Q: What is the target?

A: It is a DUF4349 domain-containing protein from an unclassified Amycolatopsis, possibly just one domain of it. Structures and binding effects here are all computed, and none is measured.

Q: Here is the target: MVTVAAGCGASPEAETVHAGREIRGQIELLRLVVTADRDSVPPVPSLSVTVRDAADELGSAGKDVGALTDDRARAALASITDRAVGLAHQLDDGLGDGTDAGLDRIDAQLRGIVGELARWGVTS

And the starting 68-residue minibinder: NDLVRRLVKKAGRKADPSENAQHLLLFAFYIAKKNGASIEEAREALKKLFMKLDKDDDVFEELAKKYF

A model of the two together, with the target as the first chain:
Amino acid sequence: MVTVAAGCGASPEAETVHAGREIRGQIELLRLVVTADRDSVPPVPSLSVTVRDAADELGSAGKDVGALTDDRARAALASITDRAVGLAHQLDDGLGDGTDAGLDRIDAQLRGIVGELARWGVTS
Amino acid sequence: NDLVRRLVKKAGRKADPSENAQHLLLFAFYIAKKNGASIEEAREALKKLFMKLDKDDDVFEELAKKYF
């Protein structure tokens, strides 16, 4: 049983939102890469570096997720992070070669993850 | 602009001013242009952060020209 000292630290909800904001930021960056790949404006090496950097940041965020005390939030954000990393690898693998349908599929899944984060209070 | 600021900070965190830092700056310029920034607006918004990278100003200007 936790003692009444809990008012001195961040709430489980606040910890969840903090970790989720980091994840959401990288997901939104991946969505901008989808747009950039469709536009064919930045060179593929630059898109690849940006995607790989986002994947690394998602890996780091996954460590913070592992420290969450709320078991349900920890499981949900871990699943979100793993899926986002997988989508980042799919995006990187197809840079410069993607079809509009393939890019739309990746973007739809990224958008769905943003919606899942919103259900955990991560709205910005 | 928040995303652009984050990309410039990521580029500045690279211990070595590597090709990776330049690629992140290129993407930051793309985003600034996509958001309607002119080359001057993008340059002004990034200038103080770029100066912290101790990069040659000519390299910054050449990168900016590619997207405007």

Where is the site?

A: It covers helical stretches of the target between R21 and E57, plus the loop residues V41, P42 and P43. The starting binder has no reliable predicted placement.

Q: What do the binder changes L3I and K34Y do?

A: Predicted binding is essentially unchanged. This mutant keeps an aliphatic side chain in helix 1 and replaces a charge with a ring in helix 2, but its placement stays uncertain. The start remains the running best.

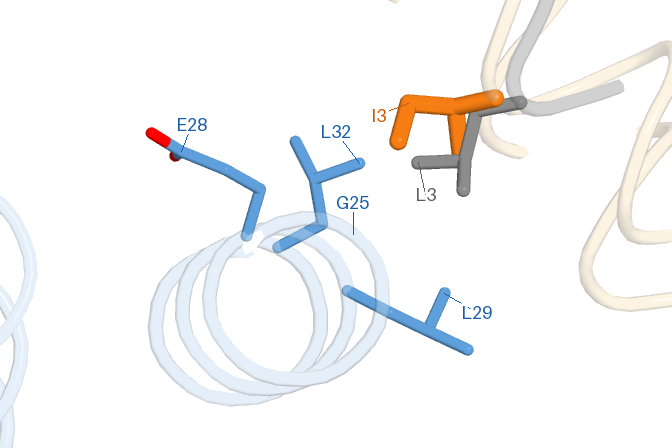
L3I near target G25, E28, L29 and L32, with the old side chain gray, the new one orange and target residues blue. Only one of the repeated predictions is pictured each time, with dashes for its possible hydrogen bonds; the text goes by what most predictions agree on, which may be fewer bonds.

Q: And L3K?

A: It is computed to be unfavorable. A hydrophobic side chain becomes positively charged, but neither version docks reliably, so no contact explains the loss.

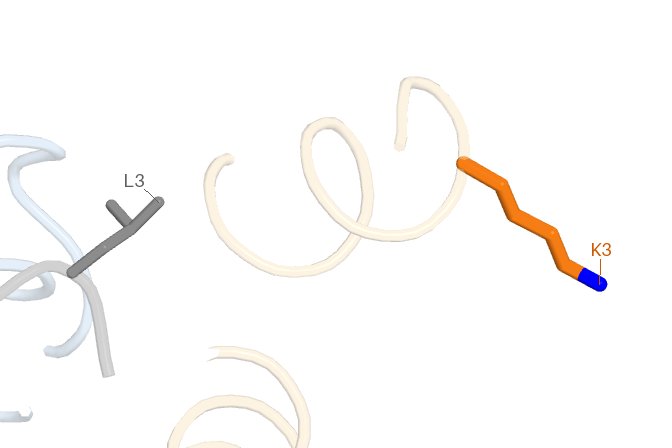
L3K, with no target residue close enough to draw.

Q: What about H23K with L24F?

A: The pair comes out behind in the prediction. These helix 2 neighbors gain a charge and an aromatic ring, respectively, without settling the binder's position.

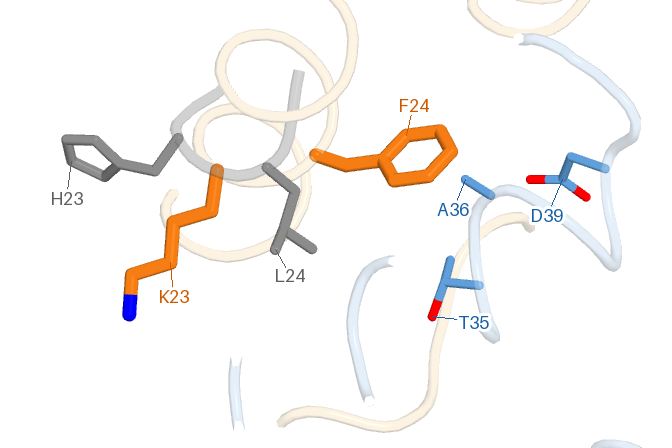
H23K and L24F with target T35, A36 and D39.

Q: How does Y30I fare?

A: Predicted binding is reduced. Helix 2 gives up a ring and a hydroxyl that can hydrogen-bond, though there are no dependable contacts to compare.

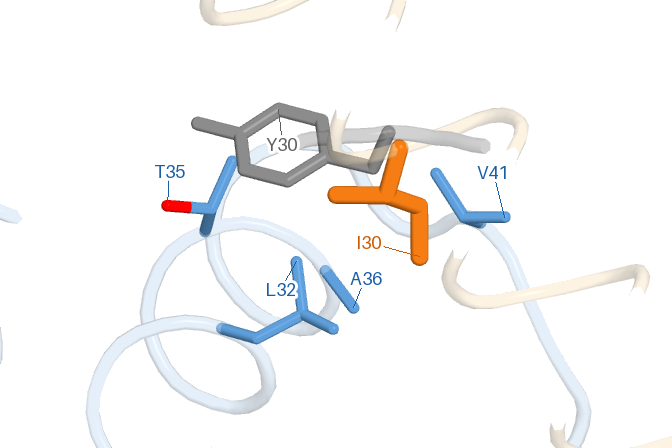
Y30I with target L32, T35, A36 and V41.

Q: And H23T?

A: This change is predicted to be damaging. Threonine is shorter than histidine and branches near the backbone, but the uncertain docking leaves the cause open.

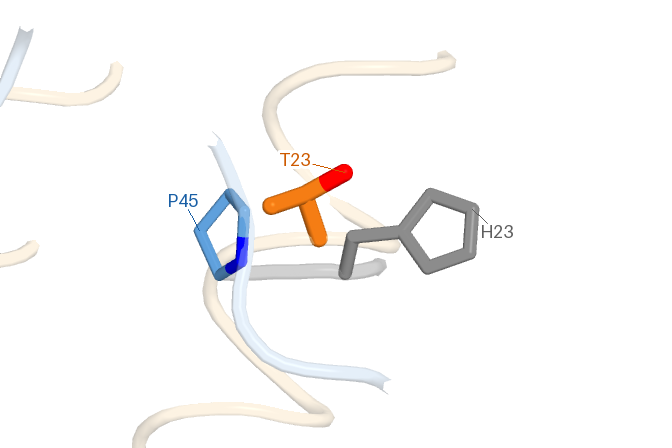
H23T with target P45.

Q: What happens with K10A and I31F?

A: The mutant is computed to be unfavorable. Helix 1 loses a positive charge and helix 2 gains bulk. Either could matter, and no clear interface emerges.

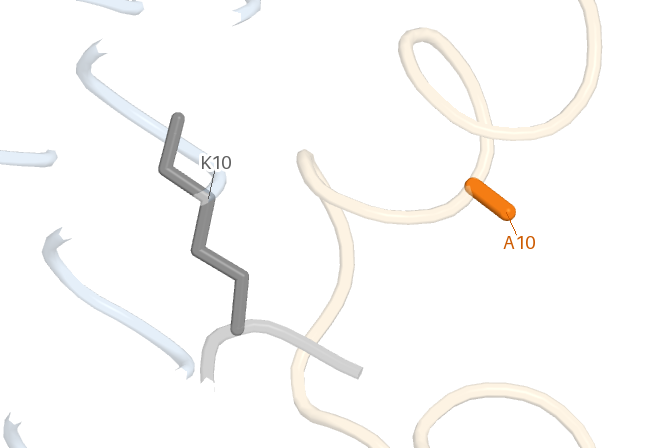
K10A, with no target residue within drawing range.

Q: How about L24F with F27Y?

A: It comes out behind in the prediction. Both helix 2 positions now carry aromatic rings, and the binder still lacks a defined placement.

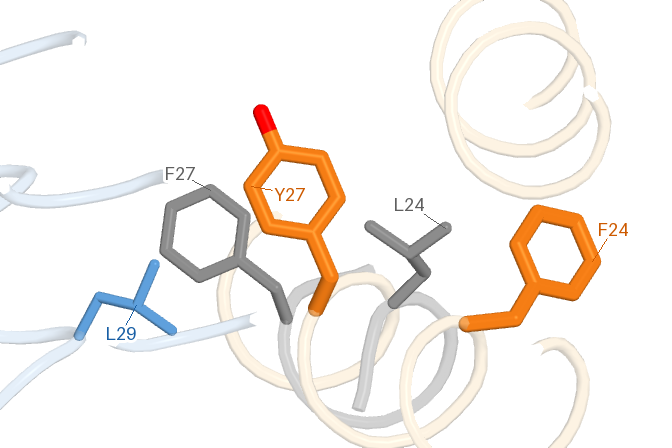
F27Y and L24F with target L29.

Q: And N20V with H23A?

A: Predicted binding is reduced. Polar side chains in helix 2 become small nonpolar ones, again without trustworthy contacts.

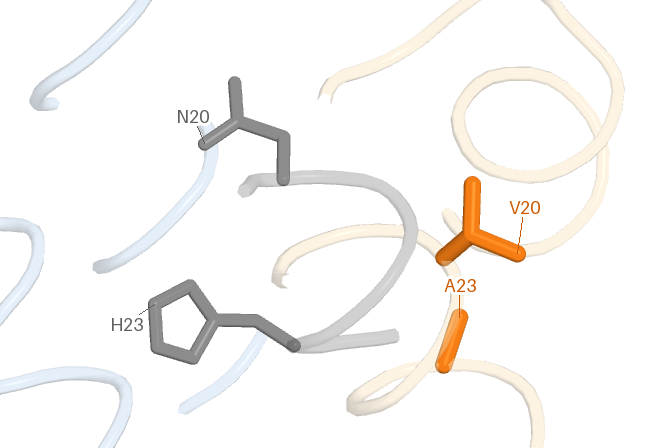
H23A and N20V, with no target residue near enough to show.

Q: What about R13H with H23K?

A: The pair is predicted to be damaging. A loop arginine becomes histidine and helix 2 gains a lysine, with docking unresolved. The running best is still the start.

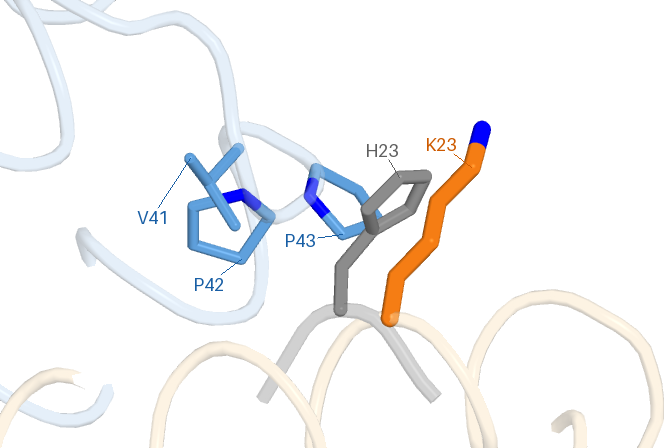
H23K with target V41, P42 and P43.

Q: What does F27V do?

A: Predicted binding is improved, and this mutant becomes the running best. The binder now has a credible placement, with V27 in helix 2 resting against target S46 and T50. Phenylalanine may have been too bulky to let the helices approach, a reading that also fits the earlier mutant carrying tyrosine here.

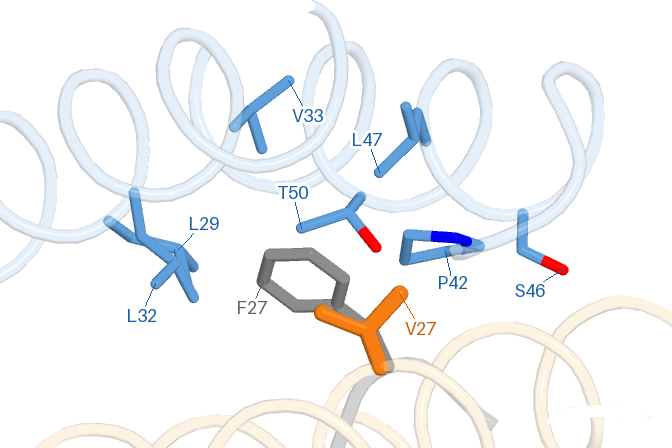
F27V among target L29, L32, S46, L47 and T50.

Q: On that background, what about D2E with L24F?

A: The pair is computed to be favorable, and both changes carry forward. Binder position 2 has no stable target contact either way. L24 lay against target V49 and T50, and F24 keeps these while reaching D53. Binder R13 replaces K14 in a salt bridge with D53, although binder D16 also comes near that like charge.

The broader ring plausibly helps, but its effect is not isolated. L24F also appeared in losing mutants, with different partners and an aromatic residue at 27, so context may matter.

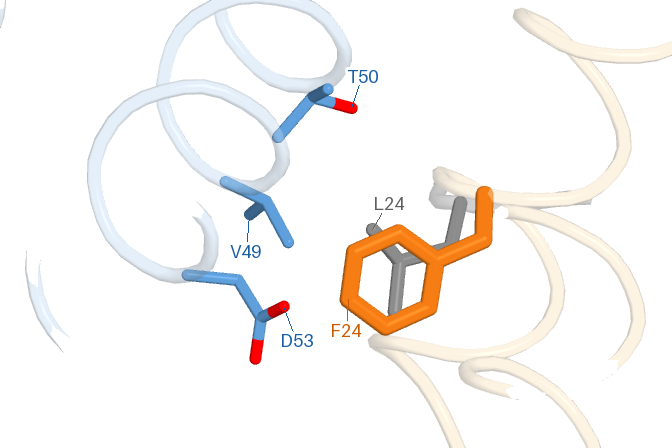
L24F with target V49, T50 and D53.

Q: How do R6F and K10M fare?

A: They come out far behind in the prediction. In helix 1, R6 formed a salt bridge with target E22 and lay against G25, while K10 hydrogen-bonded to Q26 and paired with D53. The mutant loses its reliable placement. Nonpolar side chains cannot make those bonds, a likely cause, though the two changes cannot be separated.

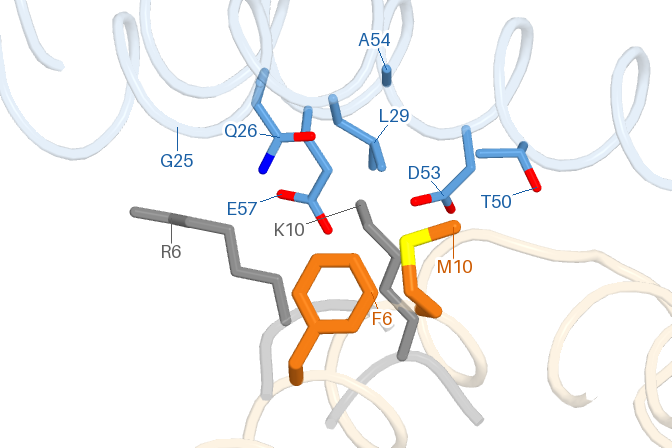
R6F and K10M with target G25, Q26, L29, D53 and E57.

Q: And L3Y with H23M?

A: Predicted binding is sharply reduced. Binder L3 nestled against target E28, L29 and L32. H23 touched P45, S46 and V49 and hydrogen-bonded to S46. Docking now becomes uncertain, perhaps because tyrosine crowds its patch, methionine gives up the hydrogen bond, or both.

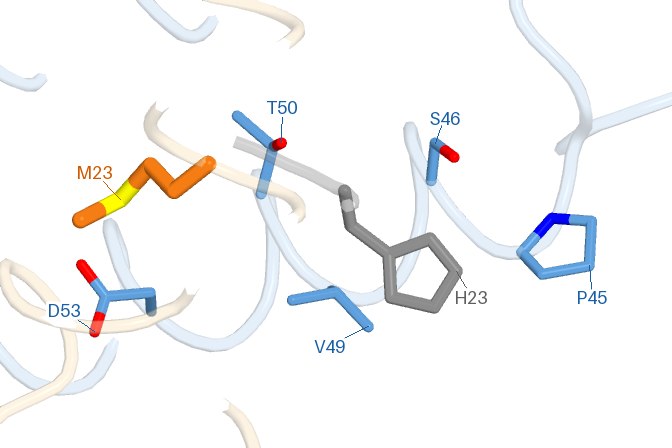
H23M with target P45, S46, V49, T50 and D53.

Q: What about L26D with I31A?

A: The pair is predicted to be advantageous and gives a new running best. In helix 2, L26 packed against target P43, whereas D26 only grazes P43 and S46. A31 keeps isoleucine's contact with target L32, and binder Y67 loses its contact with P43. These contacts do not explain the gain. Smaller side chains might let the helix sit more comfortably, but neither change can be credited alone.

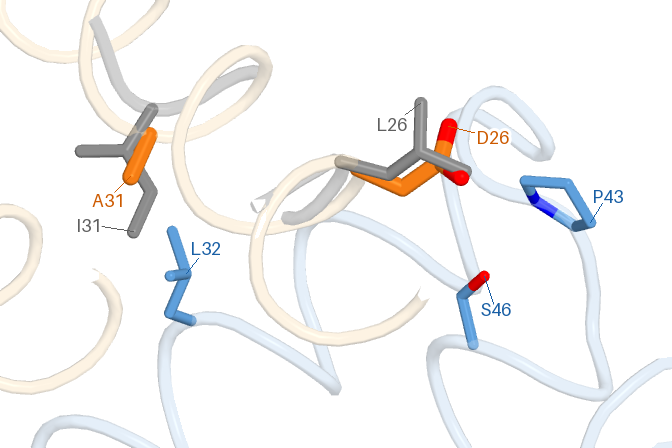
L26D and I31A with target L32, P43 and S46.

Q: What does L3N do?

A: It is predicted to be tolerated, with about the same result, so the running best keeps L3. Asparagine still touches target L29 and L32 but loses E28. Leucine therefore seems dispensable, at least when the replacement is uncharged and similar in size.

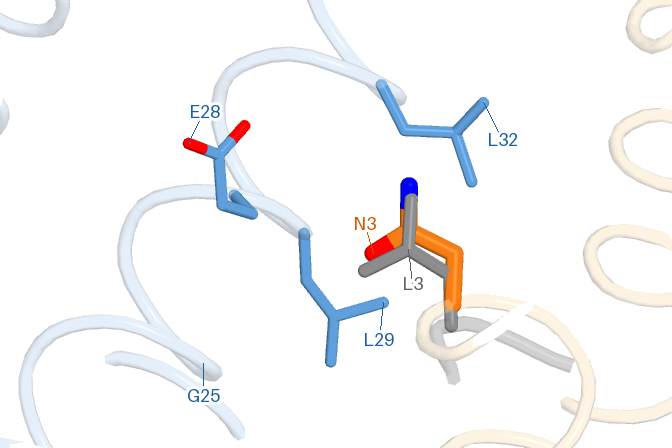
L3N with target G25, E28, L29 and L32.

Q: And L3R with V27W?

A: The mutant is computed to be strongly unfavorable. Binder L3 touched target E28, L29 and L32, and V27 sat against S46, but no reliable placement survives. Tryptophan may crowd position 27, as the other aromatics seem to, and arginine may suit position 3 poorly, as lysine did. Their shares are unknown.

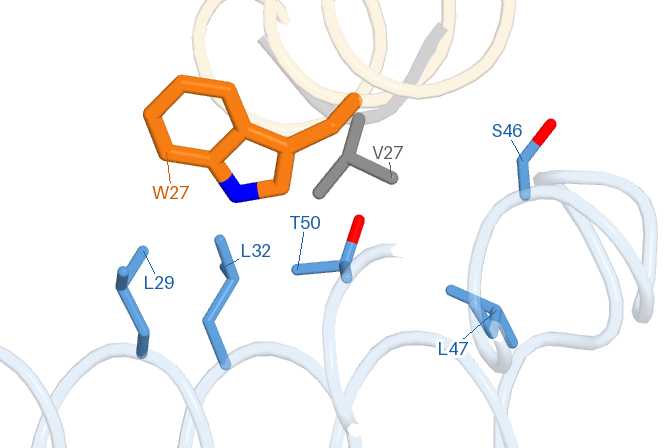
V27W with target L29, L32, S46, L47 and T50.

Q: Which design is best overall?

A: The one carrying D2E, L24F, L26D, F27V and I31A. It comes out far ahead of the start in the prediction, with a confidently modelled interface.

Its sequence is: NELVRRLVKKAGRKADPSENAQHFLDVAFYAAKKNGASIEEAREALKKLFMKLDKDDDVFEELAKKYF

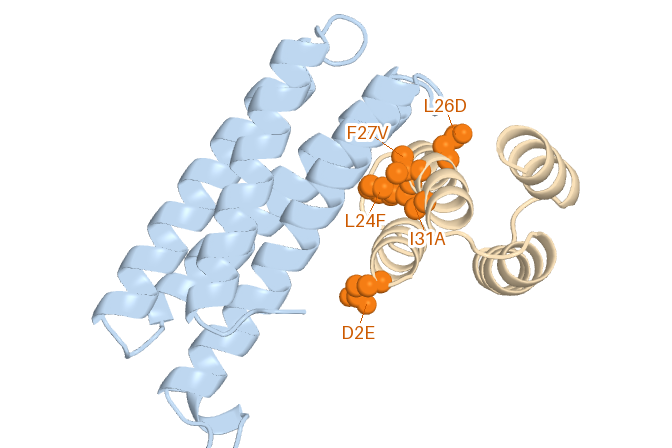
The final complex, with the target pale blue, the binder pale orange and side chains that differ from the start as orange spheres.

Q: What does this target want from a binder?

A: The predictions favor positive side chains facing its acidic residues: binder R6 with target E22, K10 with D53, R13 with D53 and E57, and K34 with D39. They also favor rings that both pack and hydrogen-bond, with binder H23 bonding to target S46, and Y30 bonding to D39 while lying against L32, A36, V41 and P42.

Nonpolar packing fills in the rest. Binder L3 and L7 meet target L29, F24 spans V49, T50 and D53, and Y67 touches V41. The clearest preference is for a small side chain at 27, valine against target S46. Alanine at 31 and aspartate at 26 are favored as a pair.

The predictions argue against aromatic bulk at 27, a positive charge at 3, replacing H23 or Y30, and making 6 and 10 both nonpolar, though several of these warnings rest on paired changes or uncertain docking.